The target is a DUF1149 family protein from Bombilactobacillus.

Target sequence: MKVAKGPIVVQSYHYDLVDPDSEIRTNLQVQVQDYEDSEQQSEGKMIQIMTPFGIHPEKAPFAISGLIGQVIQFPDWKPDEPLQLNAEQMQELSQPLVEQIQIITYQLTAMTLDHGYQLDFQPTTGEKQKPDHQ

Starting nanobody: EVQLVESGGGLVQAGGSLRLSCAASGFTFSDYFMGWYRQAPGKQRVVVASILTDGRTFYPDSVKGRFTISRDNAKNTVYLQMNSLKPEDTAVYYCAKFSEFGYDGDVHWGQGTQVTVSS

Backbone model:
Amino acid sequence: MKVAKGPIVVQSYHYDLVDPDSEIRTNLQVQVQDYEDSEQQSEGKMIQIMTPFGIHPEKAPFAISGLIGQVIQFPDWKPDEPLQLNAEQMQELSQPLVEQIQIITYQLTAMTLDHGYQLDFQPTTGEKQKPDHQ
Amino acid sequence: EVQLVESGGGLVQAGGSLRLSCAASGFTFSDYFMGWYRQAPGKQRVVVASILTDGRTFYPDSVKGRFTISRDNAKNTVYLQMNSLKPEDTAVYYCAKFSEFGYDGDVHWGQGTQVTVSS
Repeated sequence: MKVAKGPIVVQSYHYDLVDPDSEIRTNLQVQVQDYEDSEQQSEGKMIQIMTPFGIHPEKAPFAISGLIGQVIQFPDWKPDEPLQLNAEQMQELSQPLVEQIQIITYQLTAMTLDHGYQLDFQPTTGEKQKPDHQ
Repeated sequence: EVQLVESGGGLVQAGGSLRLSCAASGFTFSDYFMGWYRQAPGKQRVVVASILTDGRTFYPDSVKGRFTISRDNAKNTVYLQMNSLKPEDTAVYYCAKFSEFGYDGDVHWGQGTQVTVSS
């Protein structure tokens, strides 16, 4: 699938120290919608991926939250054409955003805590295993 | 069973305001991100507000500064205050409960409430 990608934009990233036993739940939602800013005549379909996240790894002394996103263009699609993505395509398009959250978090925790935290998560359809427990 | 019931829609003049409400039940409300989506005729349903469990809120540029999402965890209710309404805001507005890890297809929707903004 041919795509052109804009820059990954971290609109917000918050890091807070928390009680490791906090009952903060991990949530992440990949939201895909048409890019409404119209247009300048783009020849291909444009979408915006927006990913609000809130993550507390089990027993971690920190939690993070924020919004990360990216604009994607499909040059082979008409701008008005409804875009339908299957689960594999959604995973492919969202993976760089998830990886960016992981990279930022590892670097920050490696610098400020006793070791870097490698987050291990990905969005899945209908799946709900593995979040920390309450 | 998850239930989301929107209310507060109606007809309003451009420049006016409306406040939408969504009563939620069937899940632990404070554990999940909530949001509002809208669907204009002939268009896909799109997010217009998200509120995280820590209270942080996010909006697309098309409504930022005009719309405000809030939640009341004691009442299991999420709200959307819409100010400075424009004809292009005309749509059916849906309350949404997000999954813990999900894509748009994993969102549970309410029945929707119609908002019509006349010129």

All structures and binding effects here are computed rather than measured, so they may be mistaken.

## Mutant 1: Y103→N

Y103→N in CDR3 is predicted to impair binding. The tyrosine lies against target V30, M90, P123 and T124 and hydrogen-bonds to the P123 backbone. Asparagine keeps a backbone hydrogen bond to target Q29, but of those other partners it retains only M90. A short amide probably covers this partly hydrophobic patch too poorly. The starting design remains the baseline.

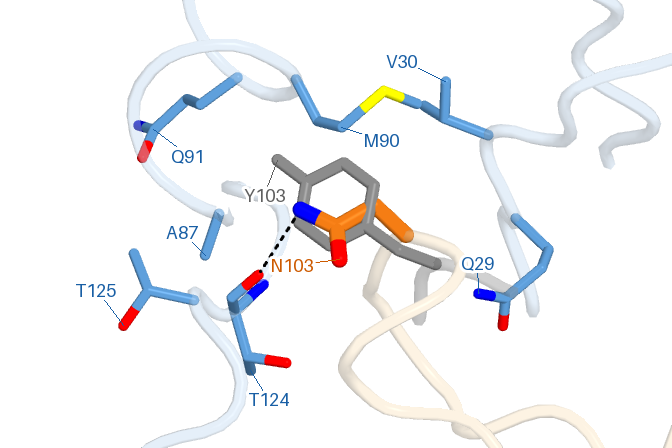
Y103→N, with the old side chain in gray, the new one in orange, and target residues including V30, M90 and T124 in blue. Each close-up shows one of several predicted models, with close polar atoms joined by dashes; the discussion ignores those that don't recur across predictions.

## Mutant 2: F101→P + D104→Y

With F101→P + D104→Y in CDR3, the nanobody is much less likely to bind, by the model. In the baseline, F101 touches target T26, L28 and F121, while D104 hydrogen-bonds to the backbone of target V30 and V32. The mutant cannot be placed reliably, so its contacts are unknown. Proline might disrupt the loop's pairing with the target strand, but either substitution could be responsible.

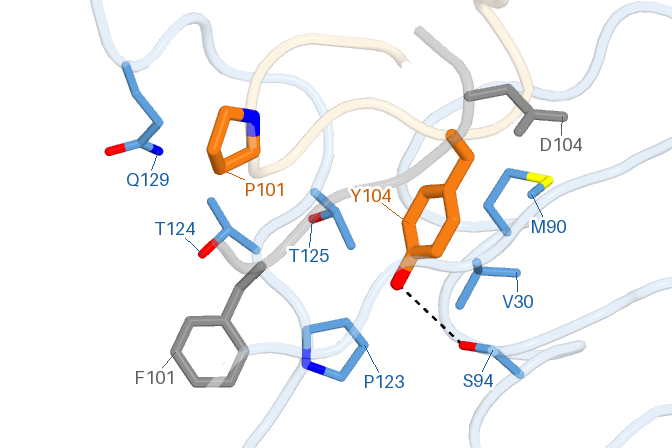
F101→P + D104→Y, shown with target V30, M90, S94 and P123.

## Mutant 3: E100→F

E100→F in CDR3 is predicted to improve binding. Glutamate's salt bridge to target R25 gives way to a ring resting against R25 and N27, and the main-chain hydrogen bond with target L28 survives. Arginine offers a flat guanidinium group and an aliphatic stem as well as a charge, so covering it may be worth more than an exposed ion pair. This mutant becomes the baseline.

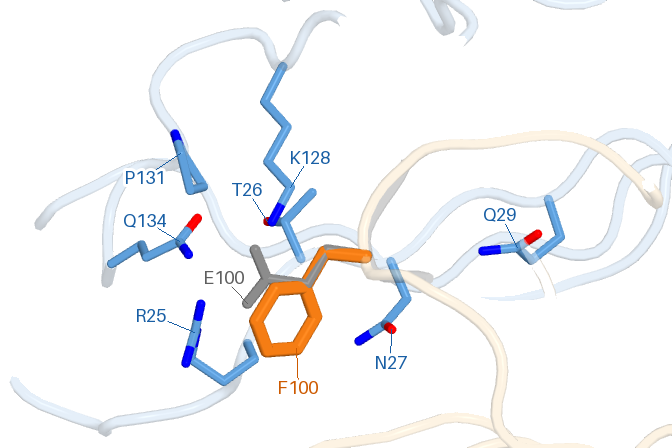
E100→F beside target R25, T26 and N27.

## Mutant 4: L52→W

The CDR2 substitution L52→W underperforms badly in silico. Leucine only grazes target P52, F53, S65 and G66, and with tryptophan the model finds no dependable arrangement of the complex. Light contact need not mean spare room: the rigid indole may simply be too large for the gap.

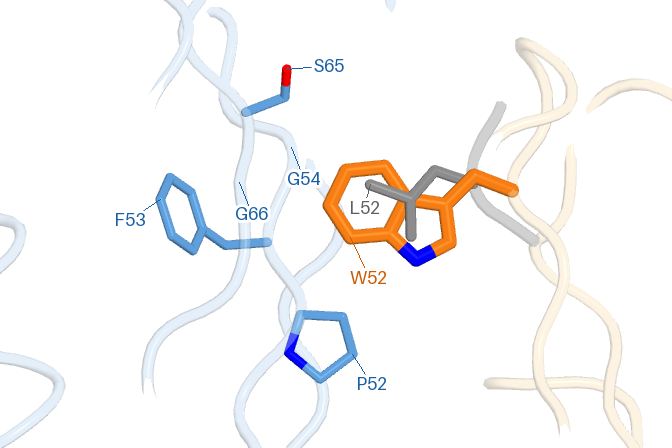
L52→W with target P52, F53, S65 and G66.

## Mutant 5: R56→Y

The modelled interaction gets weaker with R56→Y in CDR2. Arginine lies along target H14 and hydrogen-bonds to it and to S65. Tyrosine still touches H14, but exchanges those bonds for a contact and a hydrogen bond with target S12. Elsewhere, binder D31 loses its close fit against target R25 and sits near the like-charged E23. Either the local exchange or that shift could account for the loss.

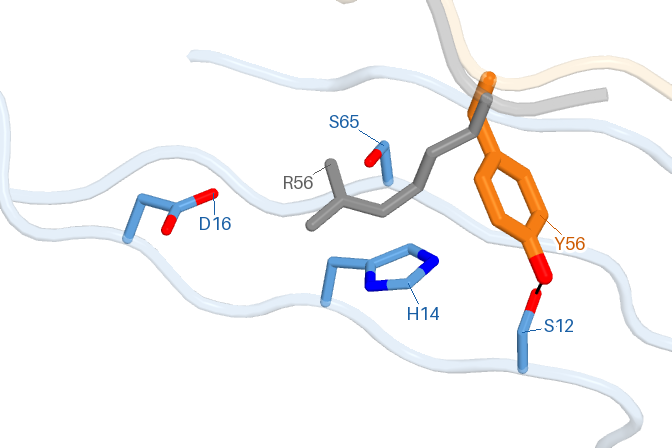
R56→Y among target S12, H14, D16 and S65.

## Mutant 6: D104→S

D104→S in CDR3 is predicted to bind worse. Serine preserves the hydrogen bonds to the backbone of target V30 and V32 and adds another to V30, but gives up aspartate's contact with target Q31. Binder F58 also loses touch with target P52, although new contacts form elsewhere. Aspartate's size or charge may suit this site in a way that extra hydrogen bonding cannot replace.

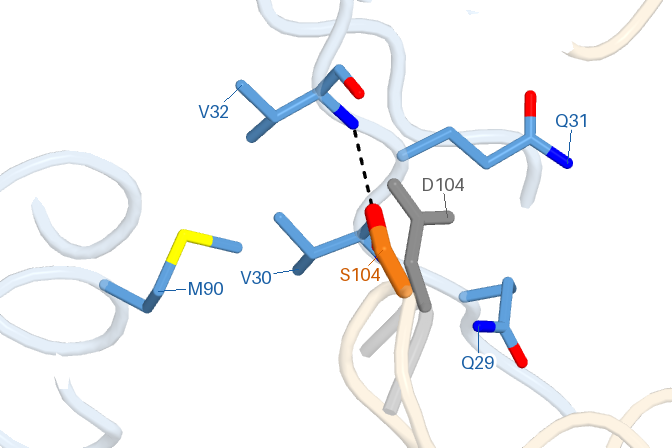
D104→S next to target V30, Q31 and V32.

## Mutant 7: D54→G

D54→G in CDR2 is predicted to impair binding severely. Aspartate hydrogen-bonds to target S65, whereas glycine makes no lasting contact with the target. The missing bond is a likely cause, and glycine's flexibility may also loosen the loop.

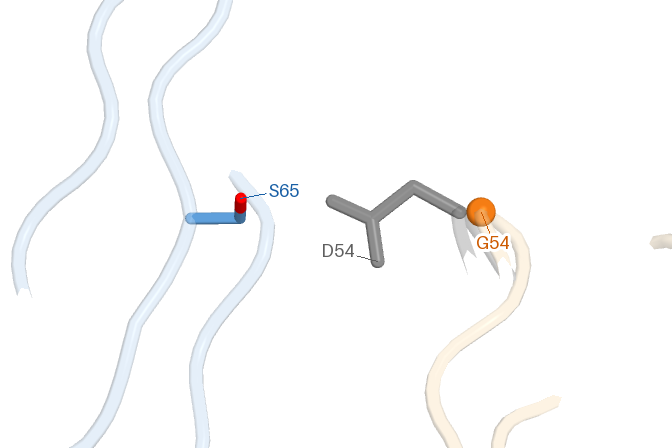
D54→G and target S65.

## Mutant 8: Y103→V

Y103→V makes the nanobody less likely to bind, by the model. In the current baseline, this CDR3 tyrosine meets target V30, M90 and T125. Valine keeps V30 and M90 and picks up A87, but no longer reaches T125. Together with the asparagine mutant, this suggests that the site favors a long, broad side chain, and that hydrophobicity alone is not enough.

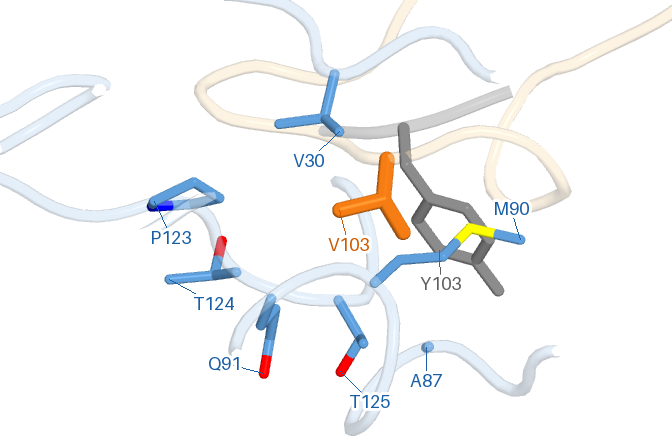
Y103→V with target V30, A87, M90 and T125.

## Mutant 9: S50→W + F98→W

The modelled interaction gets far weaker with S50→W + F98→W, in CDR2 and CDR3 respectively. Binder S50 hydrogen-bonds to target Q31, and its replacement instead presses against target Q31, M50 and P52. Binder position 98 touches target Q29 with either ring. Meanwhile, binder D31, F58 and F101 lose contacts with target R25, P52 and T26, respectively. The added bulk may unsettle the wider interface, though this mutant cannot separate the substitutions.

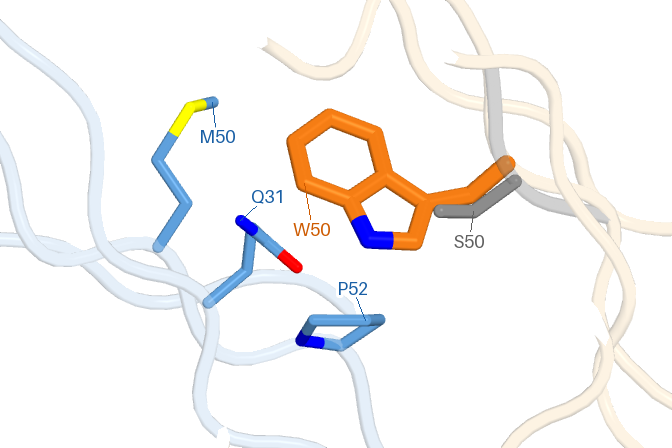
S50→W beside target Q31, M50 and P52.

## Mutant 10: S99→D

S99→D in CDR3 underperforms in silico. Both side chains only brush target N27 and Q29, and aspartate also comes marginally within reach of target G126. The contacts do not explain the loss.

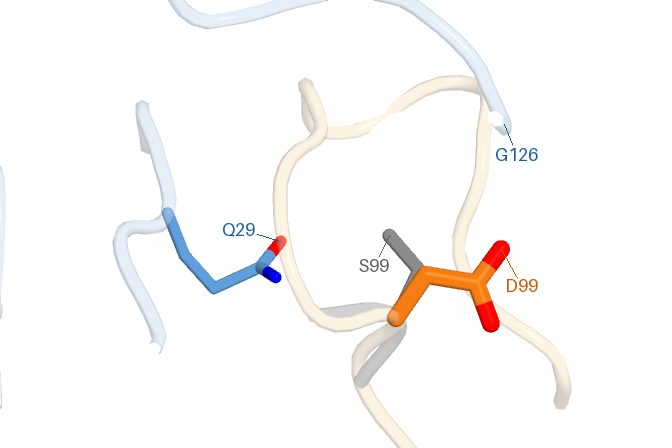
S99→D with target Q29 and G126.

## Mutant 11: F98→W

On its own, F98→W is predicted to bind much worse. Tryptophan keeps phenylalanine's contact with target Q29 and adds Q31, so no lost contact accounts for the result. Perhaps the larger ring strains the base of CDR3. This substitution could be enough to explain mutant 9, which leaves the effect of S50→W unresolved.

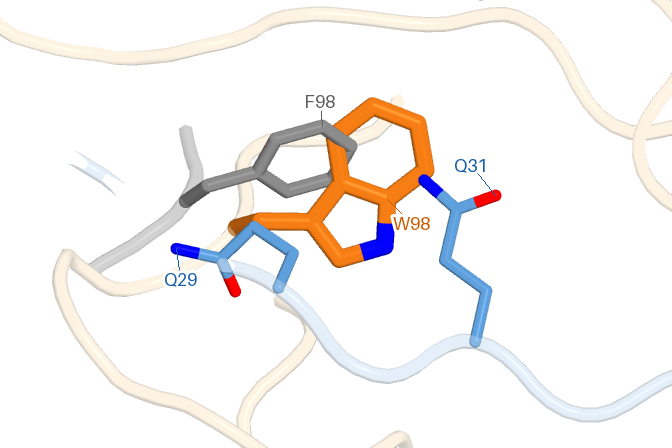
F98→W beside target Q29 and Q31.

## Mutant 12: G105→S

G105→S in CDR3 outperforms the baseline in silico. Neither residue makes a persistent contact with the target, although a salt bridge appears elsewhere, between binder R56 and target D16. Serine allows fewer backbone conformations than glycine and may steady the loop, but that is an inference. G105→S joins E100→F in the baseline.

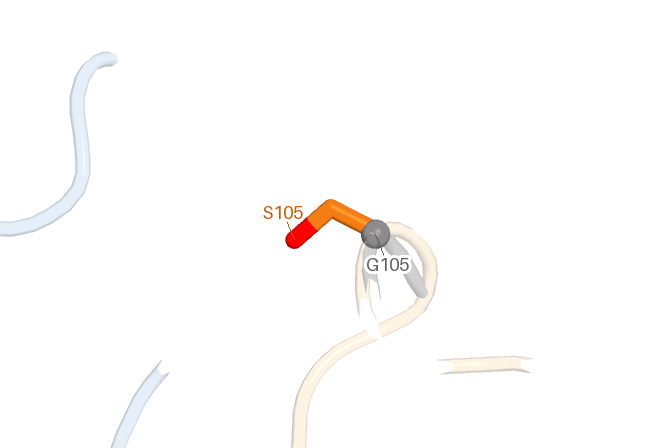
G105→S, with no target residue near enough to be drawn.

## Mutant 13: D31→L + D106→S

D31→L + D106→S is predicted to impair binding greatly. In CDR1, D31 forms a salt bridge with target R25 and a backbone hydrogen bond to N27, while leucine merely skims target E23 and N27. In CDR3, serine loses the faint contact of D106 with target G126. The lost polar interactions of D31 look like the larger cost, but neither substitution is tested alone.

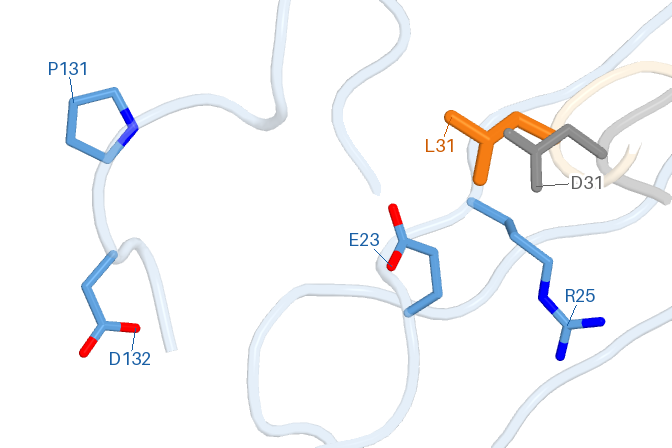
D31→L with target E23, R25, P131 and D132.

## Mutant 14: D54→T + F100→N

By the model, D54→T + F100→N is far less likely to bind. Threonine fails to keep the CDR2 hydrogen bond to target S65. In CDR3, asparagine maintains the main-chain pairing with target L28 but loses the ring's contacts with R25 and N27. Earlier mutants suggest that both losses could matter, though their shares are unknown.

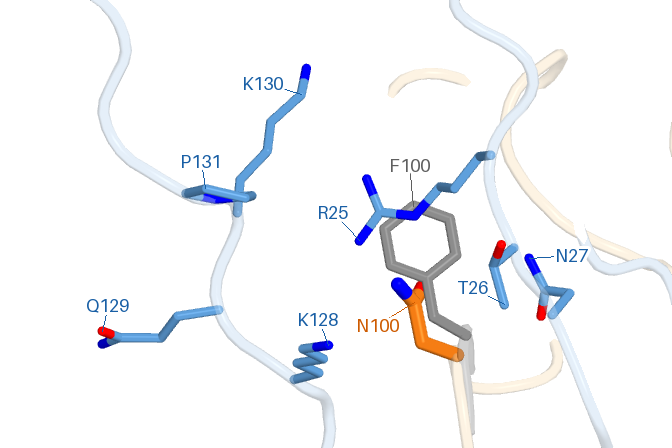
F100→N near target R25, T26 and N27.

## Mutant 15: R56→H + F101→W

The modelled interaction gets stronger with R56→H + F101→W. In CDR2, histidine stays against target H14 but gives up arginine's hydrogen bonds and its salt bridge to target D16. In CDR3, tryptophan retains target L28 and F121, leaves T26 and Q129, and reaches V98, Q122 and P123. The indole may fill this largely hydrophobic site better, but the gain can only be assigned to the pair. Both substitutions enter the baseline.

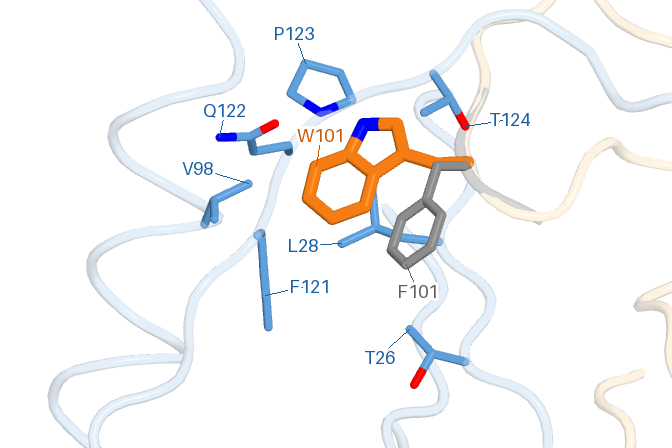
F101→W among target L28, V98, F121, Q122 and P123.

## Mutant 16: F100→W

F100→W in CDR3 is predicted to bind far worse. The main-chain bond with target L28 remains, but the side chain now contacts Q129 instead of R25. Binder D31 also loses its close fit against R25 and lies near the negatively charged target E23. The larger ring seems to disturb an arrangement around R25 that accommodates phenylalanine, and the baseline stays as it is.

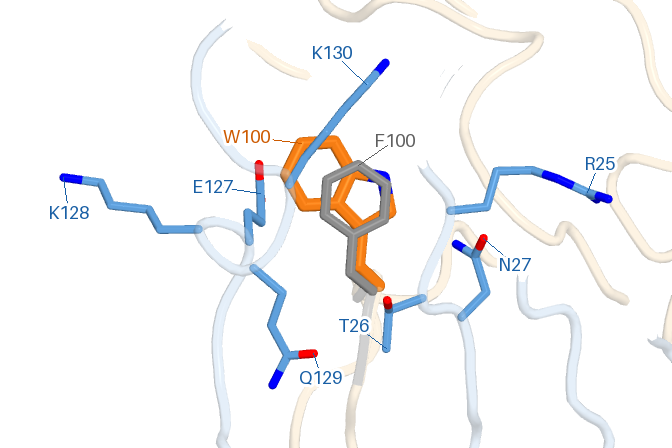
F100→W with target R25, N27 and Q129.

## The resulting design and what the target favors

The best design overall is mutant 15, which carries R56→H + E100→F + F101→W + G105→S. It is predicted to bind far better than the starting nanobody, and its interface is modelled with confidence.

Final sequence: EVQLVESGGGLVQAGGSLRLSCAASGFTFSDYFMGWYRQAPGKQRVVVASILTDGHTFYPDSVKGRFTISRDNAKNTVYLQMNSLKPEDTAVYYCAKFSFWGYDSDVHWGQGTQVTVSS

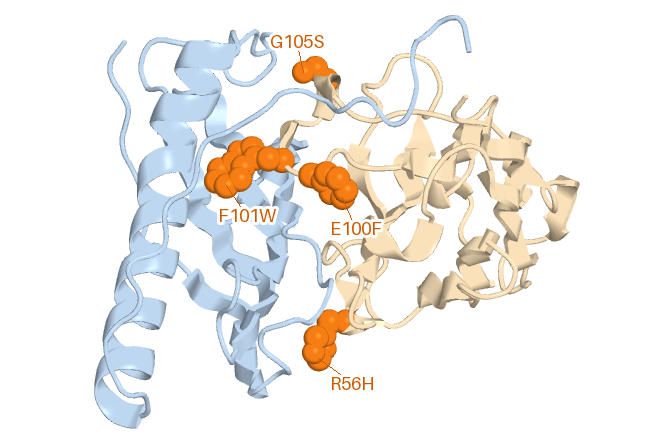
The final complex, with the target in pale blue, the binder in pale orange, and side chains that differ from the start as orange spheres.

The predictions favor a CDR3 that pairs with the target strand from L28 to V32, through the backbone of binder F100, G102 and D104. Along this stretch, they prefer phenylalanine at 100 against target R25, tyrosine at 103 over target V30 and M90, and aspartate at 104. Position 101 suits a large aromatic near target L28 and F121, with tryptophan favored when accompanied by histidine at 56. Serine is preferred to glycine at 105, apparently for indirect reasons.

Outside CDR3, the predictions support keeping aspartate at 54 for target S65, and probably at 31 for target R25. The best design also retains binder F33 against target P52 and F53, F58 against target G66 and L67, and the hydrogen bond from S50 to target Q31, though none of these is tested alone.

The changes to avoid, by the model, are tryptophan at binder positions 52, 98 and 100, small side chains at 103, glycine at 54 and aspartate at 99. Proline at 101 is suspect but was only tried in a pair. Ring size appears to need matching to each site, and an added contact is no guarantee of better predicted binding.